Biochemist: The target is a YcfA family protein from Bacteria candidate phyla: MKLPPSAKNITARRLISALKRDGFHLTTGRRGVLLFRHPDGRKVEVHFHHSGQTFPPKTLKAMIEDAAWTIEDLKRLKLIP

The starting antibody Fv, numbered sequentially along each chain, is: VH: QVQLVQSGAEVKKPGSSVKVSCKASGGTLRKSVVSWVRQAPGQGLEWMGWIVQELGLDNYAQKFQGRVIITADESSNTAYMELNSLKSEDTAVYYCAKQDNALLLSYDDDDDEYTIIWGQGTMVTVSS VL: DIVLTQTPLSLPVSLGDQASISCRSSQSLLDSDGNTYLHWYLQKPGQSPKLLIYKASNRASGVPDRFSGSGSGTDFTLKISRVEAEDLGVYFCSQETANLQLTFGAGTKLELK

Structure prediction before any mutation:
């Protein structure tokens, strides 16, 4: 999946909020590593240092793929315009 | 010095709700794990849940899931705990606690000192 | 669901005695970072709890050296080398792990004989 340029602005806070809106729940967490799980078996691991950080492109892409989000999902979840 | 000041004692009827506030001075709650813990008269400590405002994350003890709501307001540096559908067994002192370097938010340096600052407690009495 | 079991529930002492309080966890508290997230608190009558020991064996700032914590895995001990009047109260162990839950032991009341 190729991400639009606006995806580079996704912060840790916005990503976490989007995961919660899409039905994910935080299940484990330690030392800034947060594991979110969905009842359908999807899981996303978020590594953060602070809420306003963004992510390297490869890391962001991996999390989006683990969430099984399409470009339309990113729009629905308010992560891109 | 960081201090936590909680709202005053409350007397409530069964079936009602209570919202206890916890205001910090001398430090911000935003980046801390803020826990709520209660203690019924003559009993031990019972964890209810925590919030990390910076991340918009909360977590609750299973016993309280669905009845407790923990929130925070950055502008007033205040955390809140609301407990709904009160019963007589909810009569207790309710504490807020500000934790720093807790496992959830500790970074790569494992030598950081864990600290916890407690509010003075808020007595909530549930009686008819 | 981690359960912390404290023994004894009541510990009568004379001033100057050594006291030993046990906390046993239903699961290992050793984190993958090598630390053990088990803490000890003292609650004096009418007061909020006060941290004594964090991560099993580290004294919190301002805590006298007569307090020491030890143990690993599932079995933990708080020792007071010489009990003073100011040490009387209820001692709690607590835990945190990656499962996002905190729990407390039921408490051990340290009281005069």
């Amino acid at each position: 999946m190729k991400l639009p340029p606006s995806a580079k602005n996704i912060t840790a806070r916005r990503l976490i909020s989007a995961l919660k809106r899409d039905g994910f729940h935080l299940t484990t967490g330690r030392r800034g590593v947060l594991l979110f799980r969905h009842p359908d078996g999807r899981k996303v691991e978020v590594h953060f240092h602070h809420s306003g950080q963004t992510f390297p492109p490869k890391t962001l892409k991996a999390m989006i793929e683990d969430a099984a989000w399409t470009i339309e999902d990113l729009k629905r979840l308010k992560l891109i315009p | 010095q960081v201090q936590l000041v909680q709202s005053g004692a409350e007397v409530k009827k069964p079936g009602s709700s209570v919202k206890v506030s916890c205001k910090a001075s001398g430090g911000t709650l935003r980046k801390s794990v803020v826990s709520w813990v209660r203690q019924a008269p003559g009993q031990g400590l019972e964890w209810m849940g925590w919030i990390v405002q910076e991340l918009g994350l909360d977590n609750y003890a299973q016993k309280f899931q669905g009845r407790v709501i923990i929130t925070a307001d950055e502008s007033s540096n205040t955390a809140y705990m609301e407990l709904n559908s009160l019963k007589s067994e909810d009569t207790a002192v309710y504490y807020c606690a500000k934790q720093d370097n807790a496992l959830l938010l500790s970074y790569d340096d494992d030598d950081d000192e864990y600290t916890i600052i407690w509010g003075q407690g808020t007595m909530v009495t549930v009686s008819s | 669901d981690i359960v912390l079991t404290q023994t004894p529930l009541s510990l009568p002492v004379s001033l100057g005695d050594q006291a030993s309080i046990s906390c046993r966890s239903s699961q290992s508290l050793l984190d993958s970072d090598g630390n053990t997230y088990l803490h000890w608190y003292l609650q004096k009558p009418g007061q909020s709890p006060k941290l004594l020991i964090y991560k099993a064996s580290n004294r919190a700032s301002g805590v006298p050296d007569r307090f020491s914590g030890s143990g690993s895995g599932t079995d933990f001990t708080l020792k007071i080398s010489r009990v003073e009047a100011e040490d009387l109260g209820v001692y709690f162990c607590s835990q945190e792990t990656a499962n996002l839950q905190l729990t407390f032991g039921a408490g051990t009341k340290l009281e005069l004989k």

Structural biologist: All structures and outcomes here are computed, not measured.

Biochemist: Does light-chain D33->E weaken predicted binding?

Structural biologist: Yes, it does. In CDR-L1, aspartate forms salt bridges with the target's R30 and R31, while glutamate keeps only R31. The longer side chain may fit this basic loop less well.

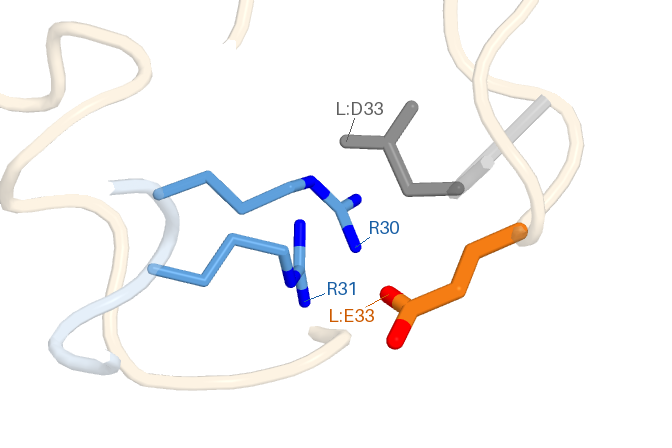
Light-chain D33->E beside target R30 and R31, with the old side chain gray, the new one orange and target residues blue. These views use one predicted model apiece and draw its polar contacts as dashes; the discussion ignores those that don't recur across predictions.

Biochemist: Is heavy-chain E54->D predicted to bind worse than the starting design?

Structural biologist: No, better, and it becomes the current lead. This CDR-H2 residue keeps its backbone hydrogen bond to target R13 and now bonds to S51 itself instead of its backbone. Heavy-chain Y107 gains contact with target R31, though light-chain D33 loses its R30 bridge. The shorter acid may suit this particular arrangement.

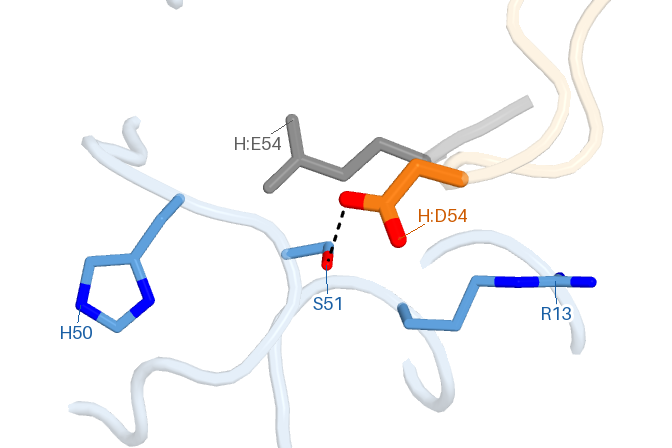
Heavy-chain E54->D with target R13, H50 and S51.

Biochemist: Is heavy-chain Q53->L neutral for predicted binding?

Structural biologist: No, it's detrimental. Glutamine, in CDR-H2, only grazes target R13, whereas leucine makes a backbone hydrogen bond to it. The contacts don't explain the loss.

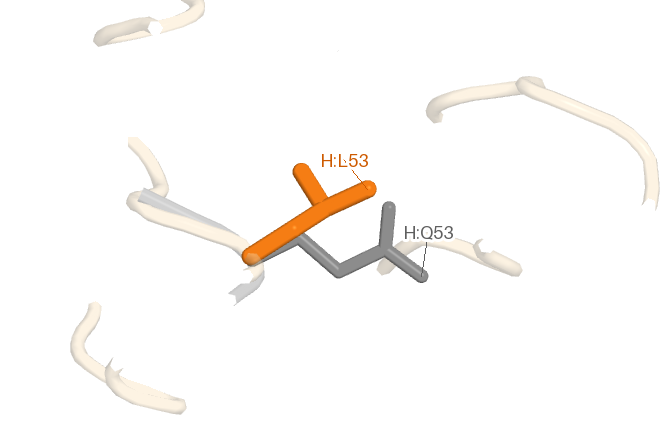
Heavy-chain Q53->L, with no target residue close enough to draw.

Biochemist: Is the predicted effect of heavy-chain D54->T + L104->F + S106->N positive, negative or null?

Structural biologist: Negative. Threonine keeps bonds to target R13 and S51, and position 106 stays peripheral. In CDR-H3, phenylalanine touches more of the target, including L34 and F48, but both it and heavy-chain L103 lose backbone bonds to R31. Bulk may disturb that pairing, though no swap is isolated.

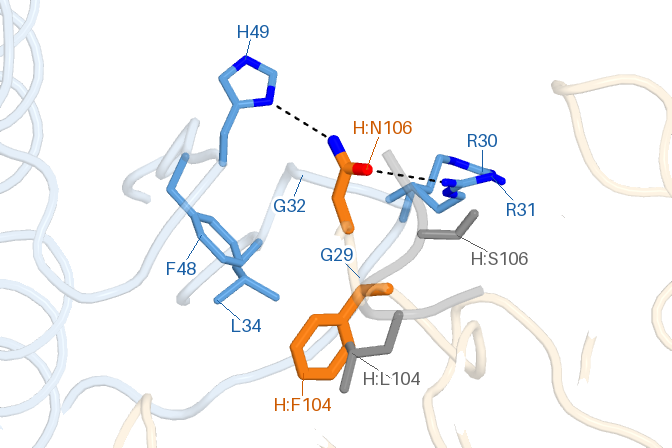
Heavy-chain L104->F + S106->N with target G29 to G32, L34, F48 and H49.

Biochemist: How does predicted binding shift with heavy-chain A102->S + L105->P and light-chain Q101->R + L102->S?

Structural biologist: Upward, making this the current lead. None of the old residues holds a steady contact. Now the pose shifts, heavy-chain S102 pairs backbones with target R31, and P105 rests against G32, F48 and H49. Both CDR-L3 positions stay off the target. Proline may stiffen CDR-H3 usefully, but the credit belongs to the set.

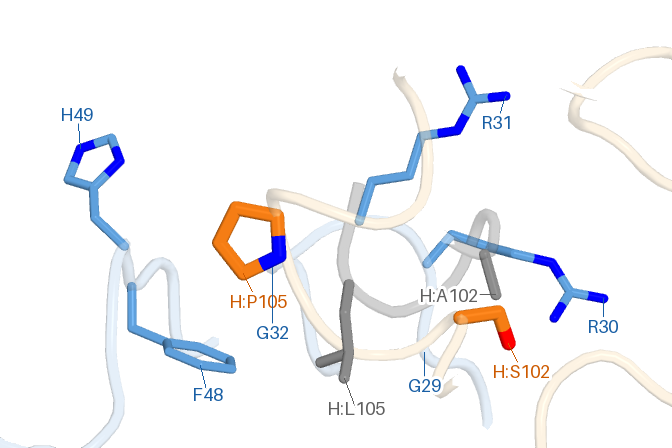
Heavy-chain L105->P + A102->S with target G29 to G32, F48 and H49.

Biochemist: Does heavy-chain L55->M + L57->S + D108->N with light-chain Y37->L weaken predicted binding?

Structural biologist: Yes, greatly. In the current lead, the leucines cover the target's hydrophobic I16, F36 and F48, D108 touches R31, and Y37 hydrogen-bonds to R30. The variant has no reliable docking, so I can't say which loss matters.

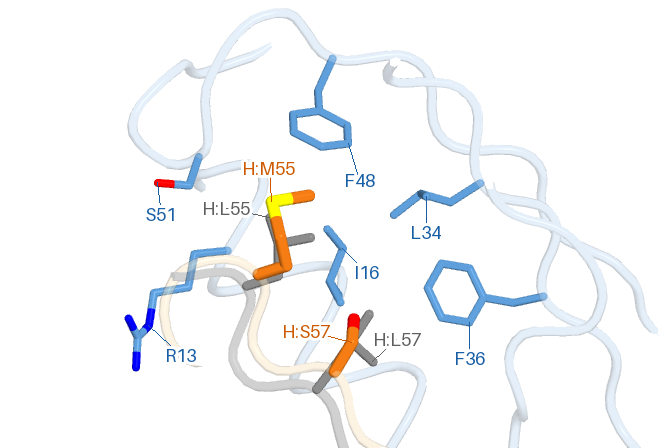
Heavy-chain L55->M + L57->S laid onto the earlier pose, with target R13, I16, L34, F36, F48 and S51.

Biochemist: Is heavy-chain V52->N + L104->V with light-chain D31->E predicted to bind worse than the current lead?

Structural biologist: No, better, so it takes over. Position 52 stays off the target, and valine keeps leucine's contact with target F48. In CDR-L1, glutamate forms a salt bridge with target R30, which aspartate only brushes. Heavy-chain L55 also gains target I16 and S51, while other contacts go. Longer reach toward R30 may help, but it isn't tested alone.

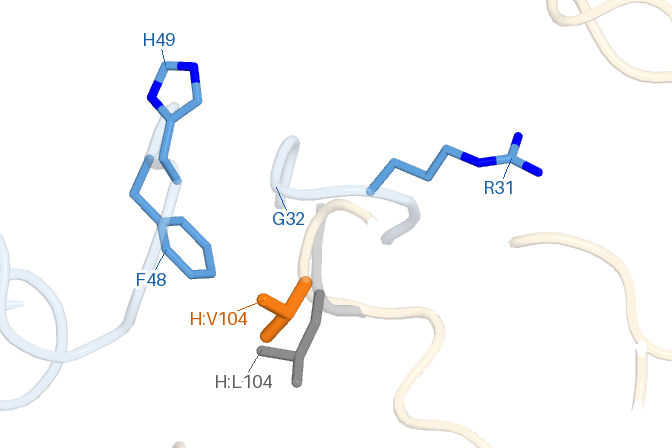
Heavy-chain L104->V with target R31, G32, F48 and H49.

Biochemist: Is heavy-chain R30->Q + L103->N with light-chain N99->S + L100->K a neutral change in the predictions?

Structural biologist: No, it's strongly detrimental, and the pose moves. Glutamine removes a like charge near target R13, and position 99 gives up only marginal contacts. But heavy-chain 103 loses its fit against target G29 and L34, and light-chain 100 leaves L26. Replacing both leucines with polar residues plausibly outweighs any charge relief.

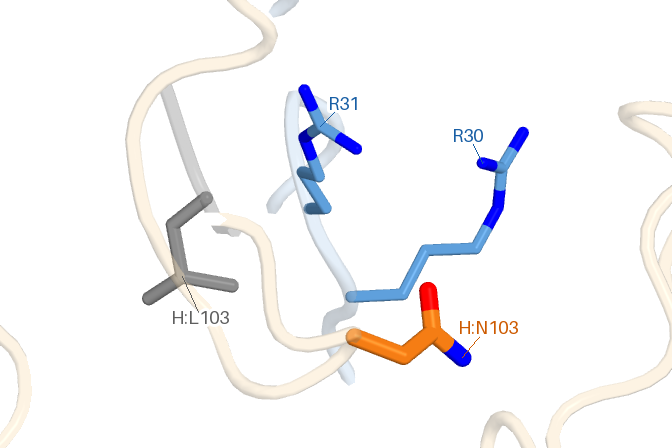
Heavy-chain L103->N with target R30 and R31, the old binder laid onto the new pose.

Biochemist: Is heavy-chain S102->A + V104->L with light-chain L100->G positive, negative or null for predicted affinity?

Structural biologist: Strongly negative. Alanine loses the backbone bond to target R31, and leucine loses F48. Glycine has no side chain to lay across the target's strand at L26 and T28. Any of these could contribute.

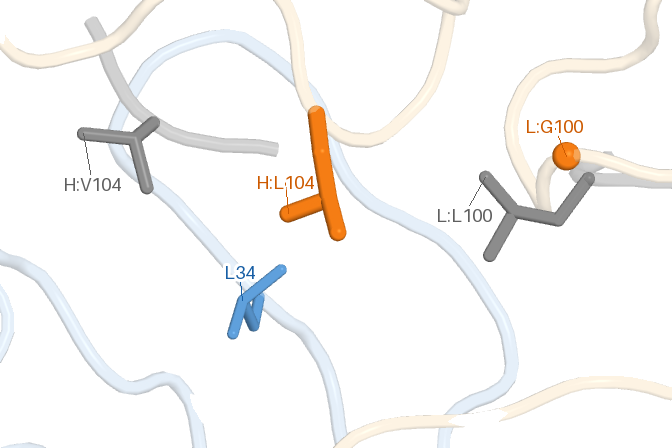
Heavy-chain V104->L and light-chain L100->G with target L34, the old binder laid onto the new pose.

Biochemist: How does predicted binding shift with heavy-chain D54->E?

Structural biologist: It doesn't shift appreciably, and the current lead stays. Glutamate keeps the hydrogen bond to target S51 and adds a backbone bond to R13, while heavy-chain L55 loses I16 and S51. Aspartate's earlier advantage apparently depends on its surroundings.

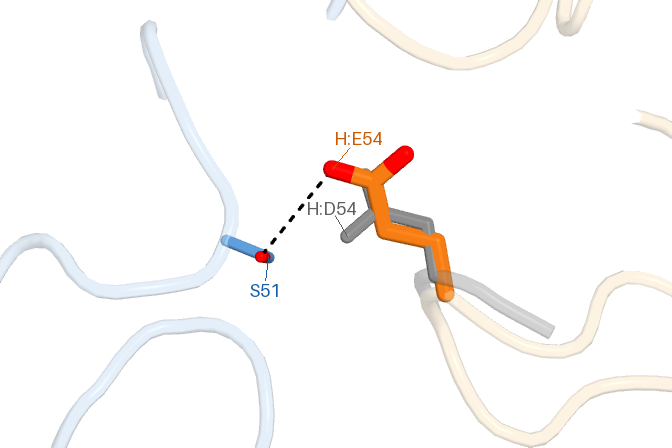
Heavy-chain D54->E beside target S51.

Biochemist: Does heavy-chain L57->I weaken predicted binding?

Structural biologist: Yes, sharply. Leucine lies against I16 and K20 on the target's helix, while isoleucine keeps only I16. Heavy-chain L55 loses I16, and G56 loses its backbone bond to K20. Despite new polar contacts nearby, branching close to the backbone seems to unsettle CDR-H2.

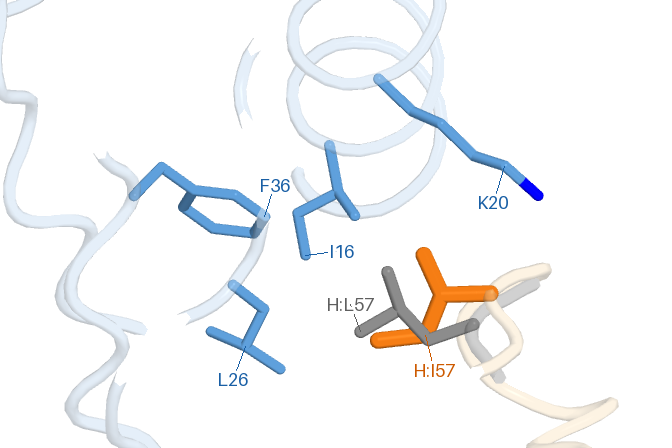
Heavy-chain L57->I with target I16, K20, L26 and F36.

Biochemist: Is light-chain E31->D + T36->D + L100->G predicted to bind worse than the current lead?

Structural biologist: Yes, far worse. D31 still bridges to target R30, and position 36 has no steady contact either way. Glycine again abandons target L26 and T28, the pose shifts, and CDR-H3 loses backbone bonds at 102 and 103. Light-chain L100 looks important, though it never changes alone.

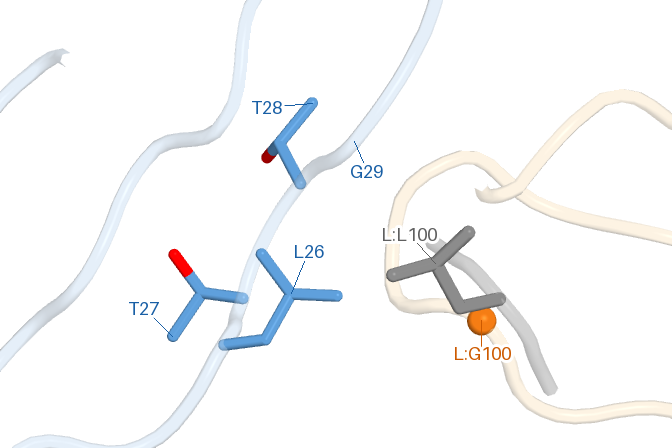
Light-chain L100->G with target L26 to G29.

Biochemist: Is heavy-chain P105->N neutral for predicted binding?

Structural biologist: No, it's highly detrimental. Proline nestles against target R31, G32 and H49, while asparagine holds nothing steadily. The backbone bonds from heavy-chain S102 and L103 to the target's loop vanish too, suggesting that the ring supplies both surface and loop shape.

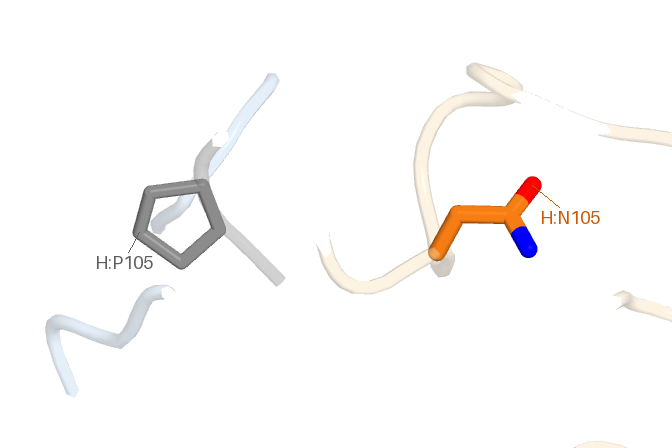
Heavy-chain P105->N, the old binder laid onto the new pose, with no target residue close enough to draw.

Biochemist: Is the predicted effect of heavy-chain V104->P positive, negative or null?

Structural biologist: Very negative. Valine's contact with target F48 disappears, the pose shifts, and the same backbone bonds break. A second consecutive proline probably constrains CDR-H3 into an unsuitable shape.

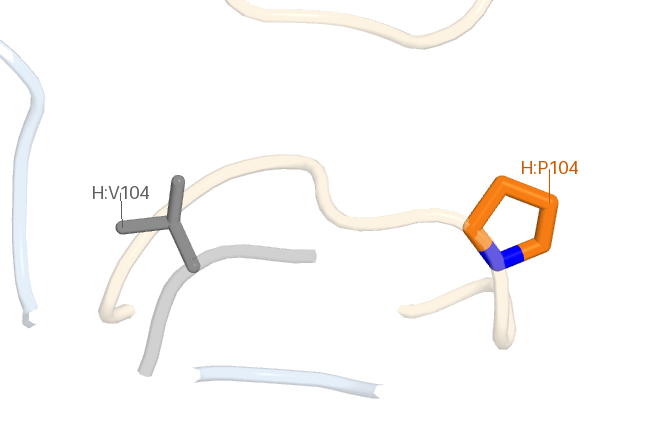
Heavy-chain V104->P, the old binder laid onto the new pose, with no target residue close enough to draw.

Biochemist: How does predicted binding shift with heavy-chain R30->H + D54->L + L57->M + S102->G?

Structural biologist: Steeply downward, with a different pose. Position 54 moves from target S51 to L26, 57 from the helix to R31, G32 and F48, and 102 from R31 to R13 and S51. Histidine makes no steady contact. With everything rearranged, no single swap can be blamed.

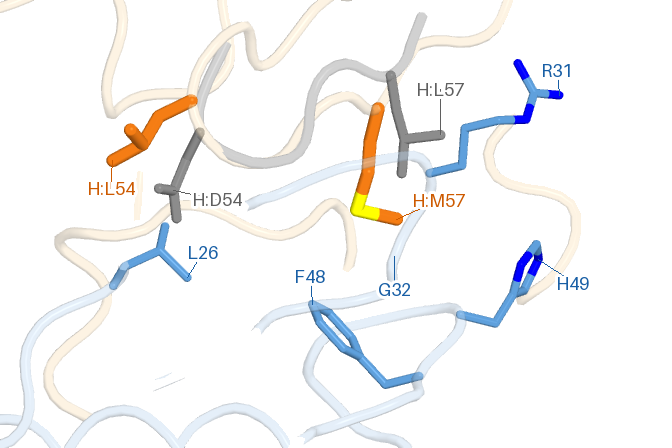
Heavy-chain L57->M + D54->L with target L26, R31, G32, F48 and H49, the old binder laid onto the new pose.

Biochemist: Which design is best overall?

Structural biologist: The one carrying heavy-chain V52->N + E54->D + A102->S + L104->V + L105->P and light-chain D31->E + Q101->R + L102->S. It has a confidently modelled interface and is predicted to bind far better than the start.

Its sequence is: VH: QVQLVQSGAEVKKPGSSVKVSCKASGGTLRKSVVSWVRQAPGQGLEWMGWINQDLGLDNYAQKFQGRVIITADESSNTAYMELNSLKSEDTAVYYCAKQDNSLVPSYDDDDDEYTIIWGQGTMVTVSS VL: DIVLTQTPLSLPVSLGDQASISCRSSQSLLESDGNTYLHWYLQKPGQSPKLLIYKASNRASGVPDRFSGSGSGTDFTLKISRVEAEDLGVYFCSQETANLRSTFGAGTKLELK

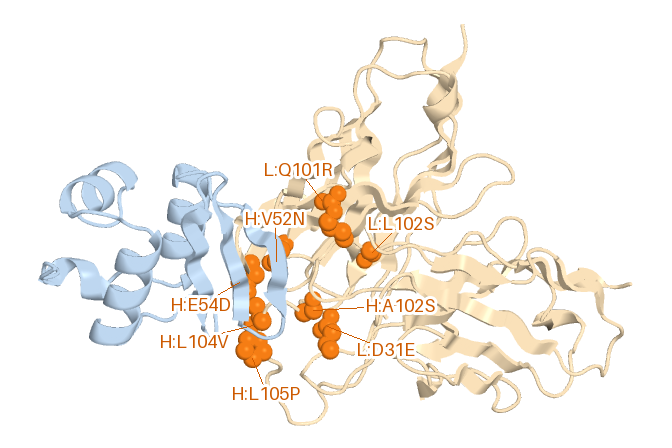
The final complex, with the target pale blue, the binder pale orange and side chains that differ from the start as orange spheres.

Biochemist: What does this target want from a binder?

Structural biologist: The predictions favor leucines at heavy-chain 55 and 57 against target I16, K20 and F48, and at light-chain 100 against L26 and T28. In CDR-H3 they favor S102 and L103 pairing backbones with target R31 and G32, a compact V104 against F48, and P105 beside H49. Acids at light-chain 31 and 33 and heavy-chain 111 meet the target's R30 and R31, while either acid at heavy-chain 54 can bond to S51.

They disfavor isoleucine at heavy-chain 57, proline at 104, asparagine at 105, leucine at 53 and glutamate at light-chain 33. Combinations that replace the contacting leucines with polar residues or glycine also fare poorly, so the predictions favor keeping those hydrophobic anchors and the backbone pairing with the target's arginine loop.